# Side-chain swaps in a minibinder against a peroxiredoxin

This site on a peroxiredoxin from Alphaproteobacteria poses a problem of mixed chemistry. Its helices and loops place greasy methionines and small glycines and serines beside charged side chains, so a binder must cover nonpolar surface while accommodating the charges nearby.

Target sequence: MRIKTFFAGLALSGLTACASMPPTPPPAKERTDAMLTIITSADPETQLMALVLTRSAMEAGERPHILLCSAGGDLALKDAPASATAPLQPKGASPQGLLKMLMSGGVGVEVCAIYLPNRPFGAEALLDGVGVAKPEDMGARIAAPGETILSF

The starting design is a helical minibinder of 65 residues: QFMDVKMRVHEKVPDQKIVQEVEDKVLAYYLKNKDSKSPAELNEAMIAVIAQVLKDNGLSMADIQ

Here is the predicted structure of the unmutated complex.
């Protein structure tokens, strides 16, 4: 309901008092603690960077979700590329090692809907606990006001 | 605390087979128990899982201080 502001000038006669207020501006989009990290890269340093930033944001109060697309989906395989399990400096974490760490910390992980249809394996190849995203659900998340979305 | 303990496993344990076993067993525990336990209960239990995996491999929590 739009509220129109009415001011009676200096004359006071027969007031039906409605306080005059300017139109309420549209509410500013408030930032939420929801976060979506999208990983598409095959590069293990890029993959690890995305996961380190996601962990740091979670420690700062965000509620992240991880979406793995294209080559990024290979992080979620039981039989992942050697780069996914190779430790990187400075902390010795691998991309998949940190992915598992985040999952056991409560972070949801899904592969993109187009990941499995373009591969010679099905959902049985994914790590336990990894889902397949529905485009509708990801679209709703992208459209949600104030969510932080990072792509790598 | 829990995330710090897990990061110290990666940093302090050079044998990647042990690190992978820790992460696999912690994740398996989480997936089995996440719907029936609070976050605090899960974190405490998952630290105990880490301690047990280290012990089974001739290590201890002191090795990841």
């Amino acid at each position: 309901m739009r509220i129109k502001t009415f001011f009676a000038g200096l004359a006071l006669s027969g007031l039906t008092a409605c306080a005059s207020m300017p139109p309420t501006p549209p509410p500013a989009k408030e930032r939420t603690d929801a976060m979506l990290t999208i990983i598409t890269s095959a590069d293990p340093e890029t993959q690890l960077m995305a996961l380190v930033l996601t962990r740091s944001a979670m420690e700062a109060g965000e509620r992240p979700h991880i979406l793995l697309c294209s080559a990024g989906g290979d992080l979620a395989l039981k039989d992942a590329p050697a780069s996914a399990t190779a430790p990187l400096q400075p902390k010795g974490a691998s991309p998949q090692g940190l992915l598992k760490m985040l999952m056991s910390g409560g972070v949801g992980v899904e592969v993109c809907a187009i990941y499995l249809p373009n591969r010679p394996f099905g959902a049985e190849a994914l790590l336990d606990g990894v889902g397949v995203a529905k485009p509708e659900d990801m679209g709703a998340r992208i459209a949600a006001p104030g969510e932080t979305i990072l792509s790598f | 605390q829990f995330m710090d303990v897990k990061m110290r496993v990666h940093e302090k344990v050079p044998d990647q087979k042990i690190v992978q076993e820790v992460e696999d067993k912690v994740l398996a525990y989480y997936l089995k128990n996440k719907d029936s336990k609070s976050p605090a209960e899960l974190n405490e239990a998952m630290i105990a899982v880490i301690a047990q995996v280290l012990k089974d491999n001739g290590l201890s929590m002191a090795d990841i201080q």

All structures and outcomes here are predictions from models, and none has been checked by experiment. Each variant is made from the running best and compared with it.

## 1. Met46Ser

With Met46Ser, in binder helix 3, predicted binding is far weaker. Methionine only grazes target Ser104, and serine makes no lasting target contact. So small a difference does not explain the loss; methionine may instead support the binder's own fold.

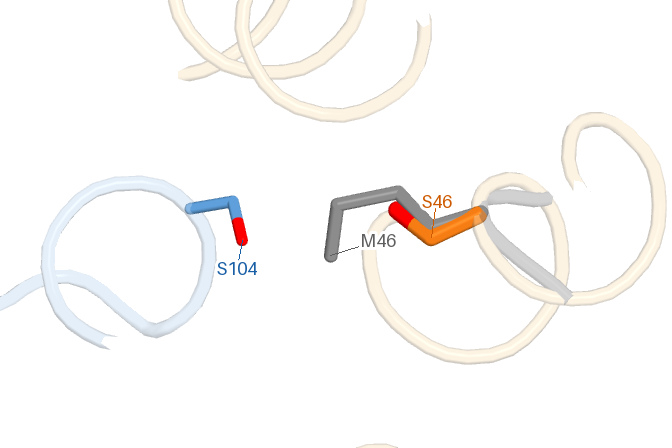
Met46Ser beside target Ser104, with the old side chain gray, the new one orange and the target's residues blue. Dashes in these pictures mark polar contacts in a single prediction; the text goes by what most predictions agree on, which may be fewer bonds.

## 2. Met46Lys

Met46Lys ranks worse than the starting design, which remains the running best. Lysine hydrogen-bonds to the backbone of target Ser104, but binder Lys6, His10 and Glu23 lose interactions with target Met101. The new bond apparently cannot make up for replacing a nonpolar side chain.

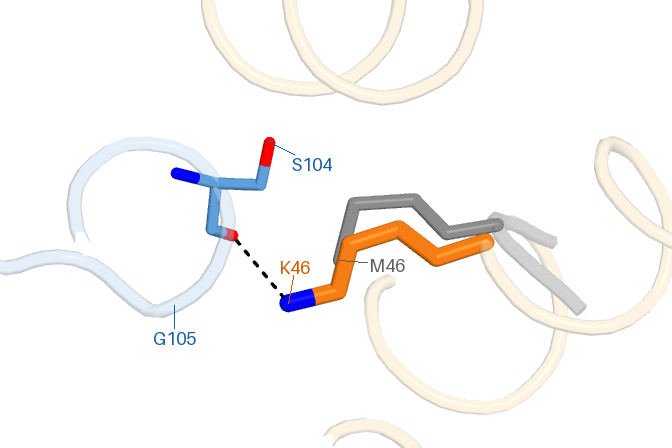
Met46Lys with target Ser104 and Gly105.

## 3. Phe2Trp

Phe2Trp, in helix 1, improves the modelled interface and is carried forward. Phenylalanine scarcely reaches target Ser104, whereas tryptophan rests against both Ser104 and Met101, so its larger ring probably helps by covering more surface. Nearby, binder Lys6 trades its hydrogen bonds to target Met101 and Ser104 for one to the Gly97 backbone.

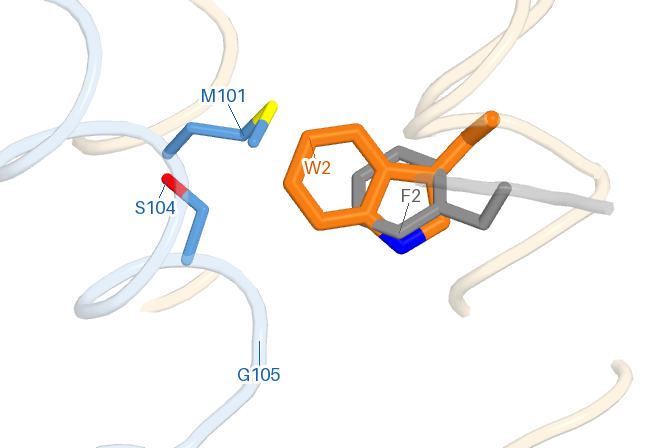
Phe2Trp with target Met101, Ser104 and Gly105.

## 4. Met3Phe

Met3Phe comes out behind in the prediction. In helix 1, methionine lies against target Met58 and Met101; phenylalanine keeps Met101 but exchanges Met58 for Arg55 and Leu98. Binder Lys6 also loses its bond to target Gly97. This particular ring may fit less comfortably than the flexible methionine.

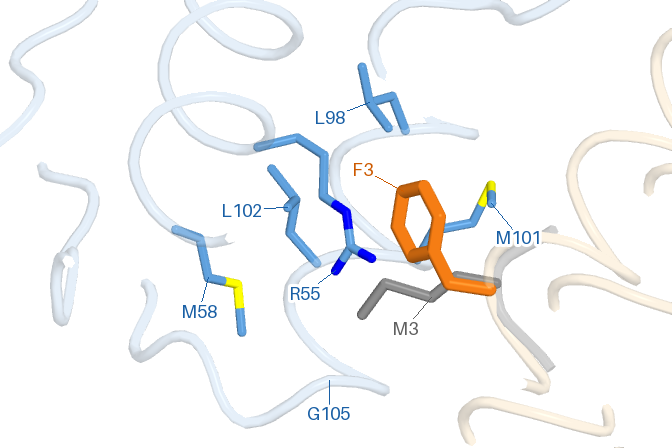
Met3Phe among target Arg55, Met58, Leu98 and Met101.

## 5. Leu27Tyr

Leu27Tyr, in helix 2, ranks far worse. Leucine sits against target Lys100 and Met103, but the variant cannot be placed reliably on the target, so its contacts are unknown. A long aromatic side chain may not fit the space that leucine fills.

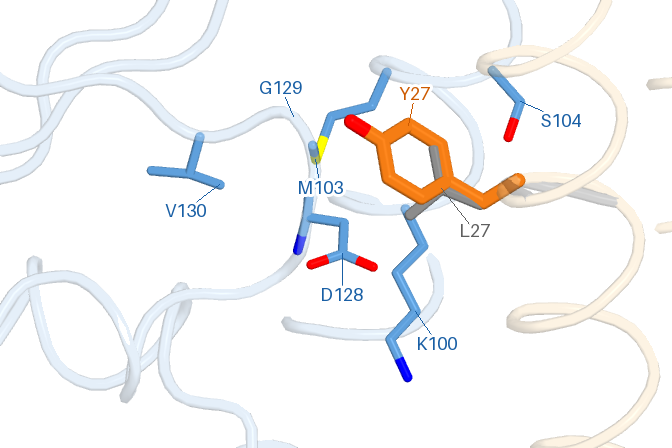
Leu27Tyr laid onto the earlier design's pose, near target Lys100, Met103, Ser104 and Asp128.

## 6. Leu27Phe

Predicted binding is much weaker with Leu27Phe. No dependable binding arrangement emerges to compare with leucine's contacts to target Lys100 and Met103. Since phenylalanine lacks tyrosine's hydroxyl, the bulk or flat shape of the ring is the likelier problem in both variants.

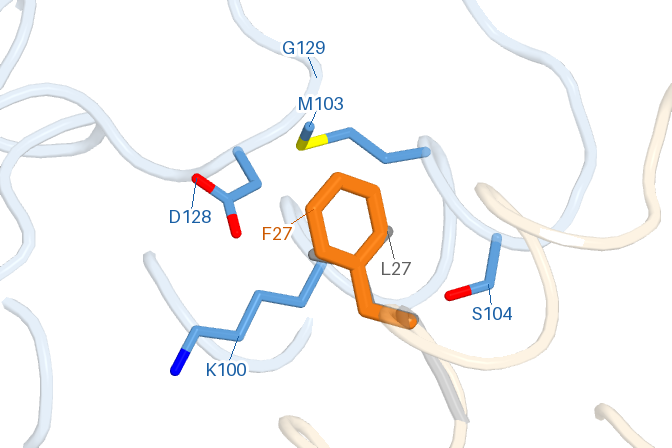
Leu27Phe laid onto the earlier design's pose, near target Lys100, Met103 and Ser104.

## 7. Met46Ser

Met46Ser, now in the design carrying Trp2, ranks worse. The faint touch on target Ser104 disappears, and binder Trp2 and Met3 both leave target Met101 while picking up other contacts. These indirect shifts fit the inference that Met46 helps position the binder's helices.

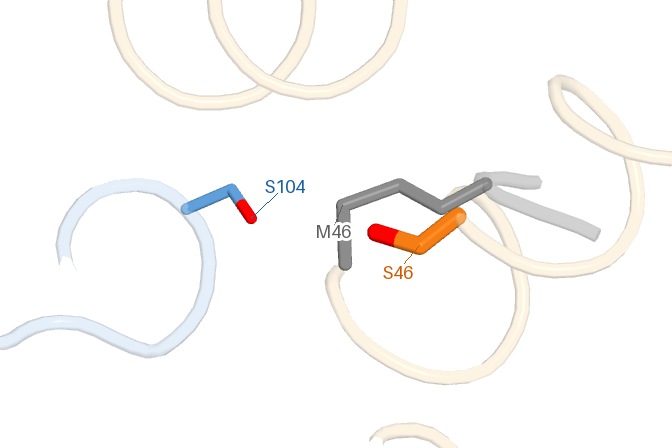
Met46Ser next to target Ser104.

## 8. Glu23Gln

The modelled interface deteriorates sharply with Glu23Gln, in helix 2. Glutamate touches target Gly97 and forms a salt bridge with Lys100, while the variant's placement is uncertain. Glutamine is nearly the same size but neutral, which suggests that the negative charge matters here.

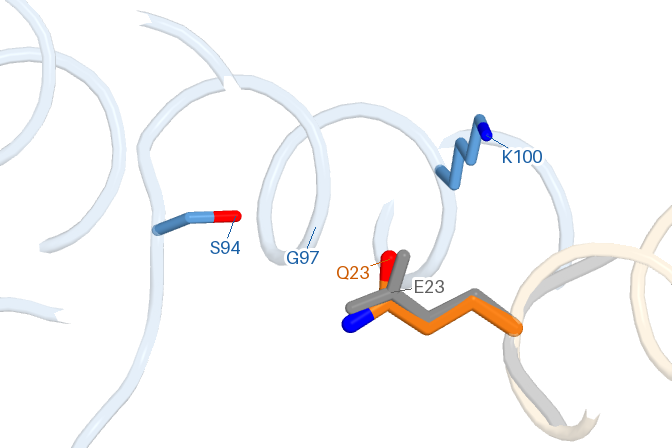
Glu23Gln with target Ser94, Gly97 and Lys100.

## 9. Tyr30Leu

Tyr30Leu comes out far behind in the prediction. This helix 2 tyrosine spreads across target Met103, Ser104 and Gly106, where a helix ends in a loop. The variant yields no trustworthy pose, perhaps because a shorter, branched side chain cannot cover the same patch.

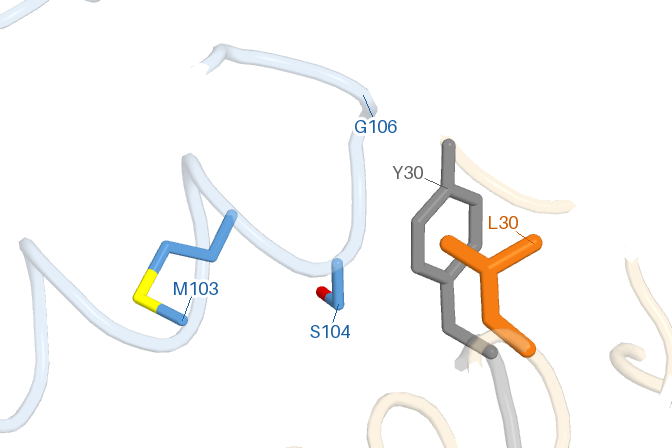
Tyr30Leu with target Met103, Ser104 and Gly106.

## 10. Gln16Ile

Gln16Ile, in helix 2, leaves predicted binding about the same and is not kept. Glutamine and isoleucine both lean on Pro87 in a target loop, and making that contact more hydrophobic brings no evident benefit.

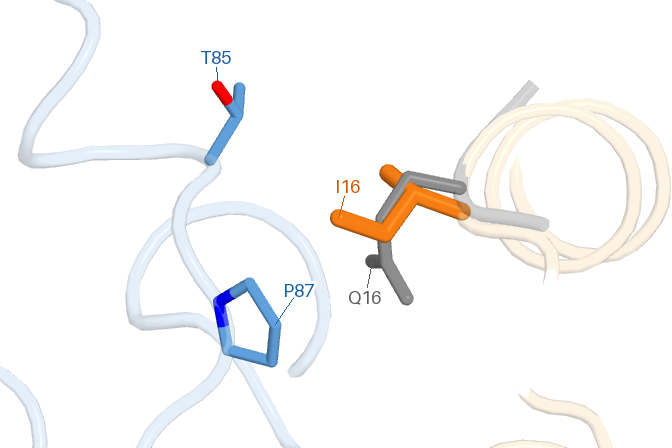
Gln16Ile with target Thr85 and Pro87.

## 11. His10Phe

His10Phe, in helix 1, is expected to help and joins Trp2 in the running best. Histidine touches only target Ala93 at this stage, whereas phenylalanine also covers Gly97. Such small residues leave a shallow surface that plausibly suits a flat, nonpolar ring. Elsewhere, binder Met7 gains contact with target Arg55, and binder Lys6 loses its bond to target Gly97.

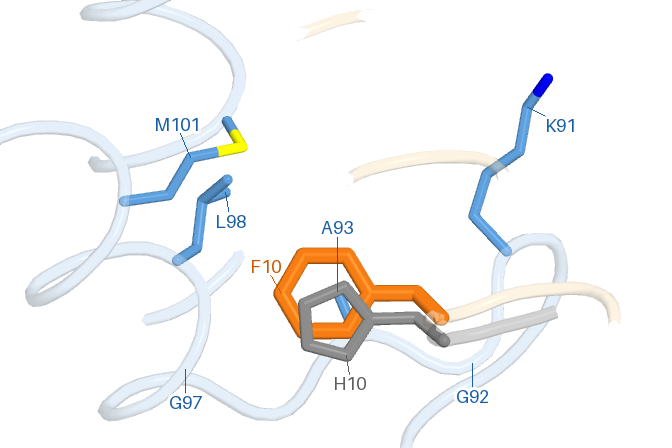
His10Phe with target Ala93, Gly97 and Met101.

## 12. Lys6Met

Predicted binding is stronger with Lys6Met, and this helix 1 swap is carried forward. Both side chains lie against target Met101, but methionine does so without bringing a charge to a greasy patch, a likely reason for the gain. Binder Leu27 also gains a backbone hydrogen bond to target Ser104, while binder Glu11 loses its salt bridge with target Lys91.

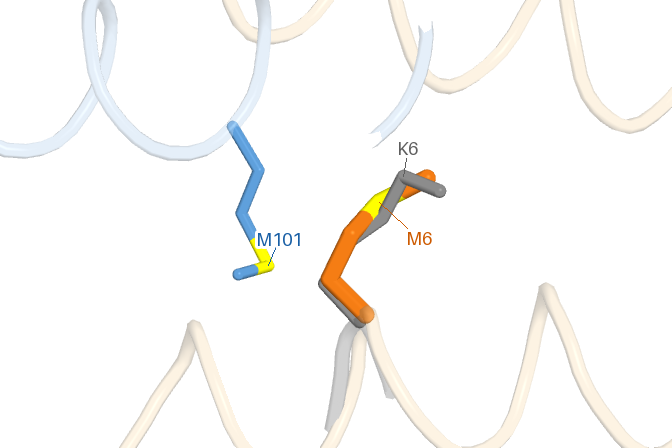
Lys6Met beside target Met101.

## 13. Phe10Trp

Phe10Trp ranks about level with the running best, so Phe10 stays. Tryptophan keeps target Ala93 and Met101 and exchanges Gly97 for Gly92 and Leu98. Binder Glu11 regains its salt bridge, but binder Asp4 loses its own, and binder Met7 parts from target Lys91 and Met101. The gains and losses may cancel.

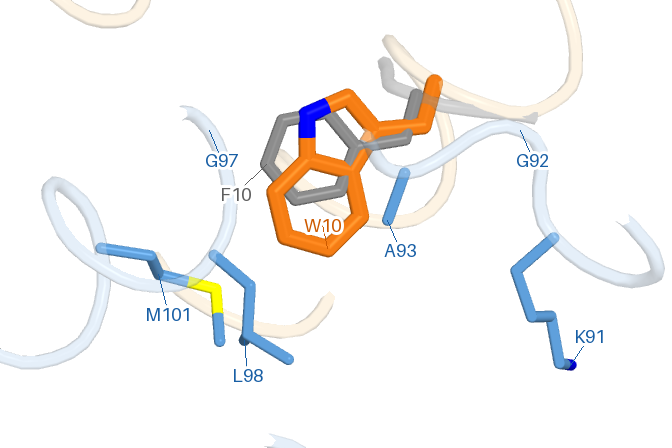
Phe10Trp with target Gly92, Ala93, Gly97, Leu98 and Met101.

## 14. Met3Trp

Met3Trp makes little difference in the prediction and is not adopted. Like phenylalanine at this position, tryptophan keeps target Met101 and leaves Met58 for Arg55 and Leu98, but it also reaches Leu102. That added nonpolar contact may offset losses elsewhere, including the interactions of binder Asp4 and Met7 with target Arg55.

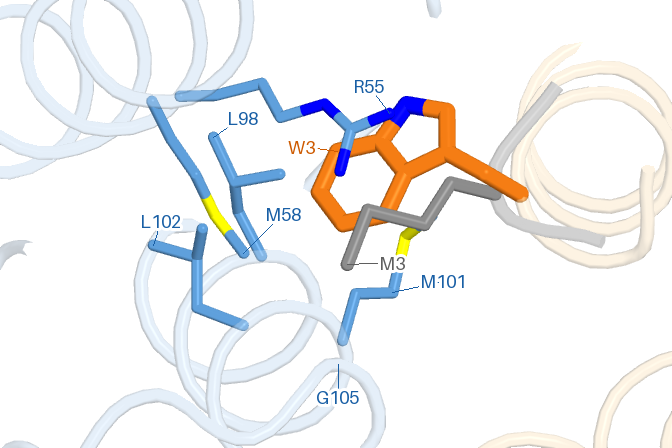
Met3Trp among target Arg55, Met58, Leu98, Met101 and Leu102.

## 15. Asp4Tyr

With Asp4Tyr, in helix 1, predicted binding is essentially unchanged, and Asp4 is retained. Aspartate forms a salt bridge with target Arg55 but also sits near the negative Glu59, while tyrosine holds no stable target contact. Removing an attraction and a repulsion together may have little net effect.

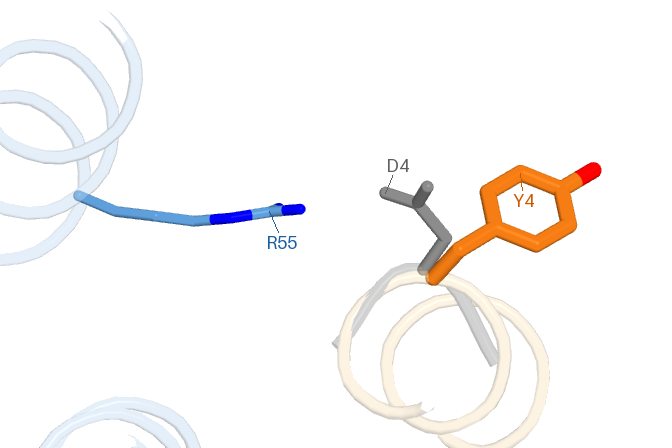
Asp4Tyr near target Arg55.

## 16. Asp4Arg

Asp4Arg ranks about the same, leaving the running best unchanged. Arginine gives up the salt bridge to target Arg55 and finds no persistent partner, even with target Glu59 nearby. Tolerance of a reversed charge suggests that this position contributes little.

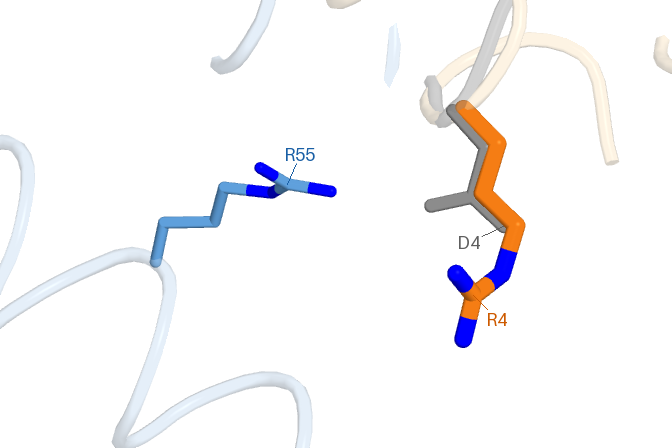
Asp4Arg near target Arg55.

## The final design and what the site favors

The overall best carries Phe2Trp, Lys6Met and His10Phe, all in helix 1. It ranks far better than the starting design, and its interface is predicted with confidence.

Final sequence: QWMDVMMRVFEKVPDQKIVQEVEDKVLAYYLKNKDSKSPAELNEAMIAVIAQVLKDNGLSMADIQ

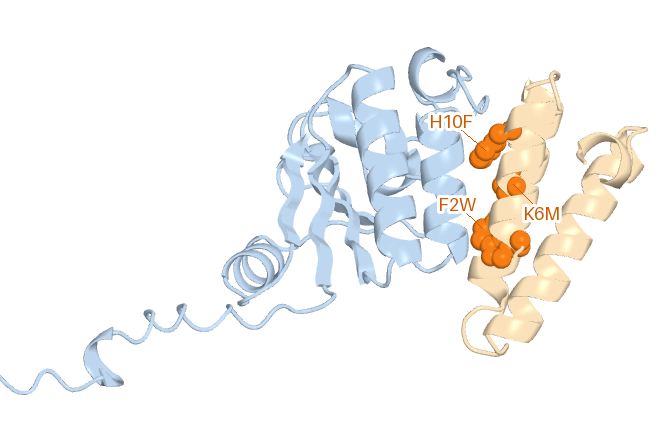
The whole final complex, with the target pale blue, the binder pale orange and the side chains changed by Phe2Trp, Lys6Met and His10Phe as orange spheres.

The predictions favor a nonpolar face on binder helix 1 surrounding target Met101: tryptophan at position 2, methionines at 3, 6 and 7, and phenylalanine at 10, which also covers target Ala93 and Gly97. Tryptophan is tolerated at 3 or 10 but offers no clear gain.

On binder helix 2, they favor a negative charge at 23 facing target Lys100, a compact leucine at 27 against target Met103, and a broad tyrosine at 30. Binder Glu11, Asp24 and Leu31 also contact the target, though like Met7 they are never varied. Positions 4 and 16 appear indifferent to the swaps tried.

The predictions argue against aromatic rings at 27, phenylalanine at 3, neutralizing Glu23 and shrinking Tyr30. They also disfavor polar or charged replacements for binder Met46, even though it hardly meets the target.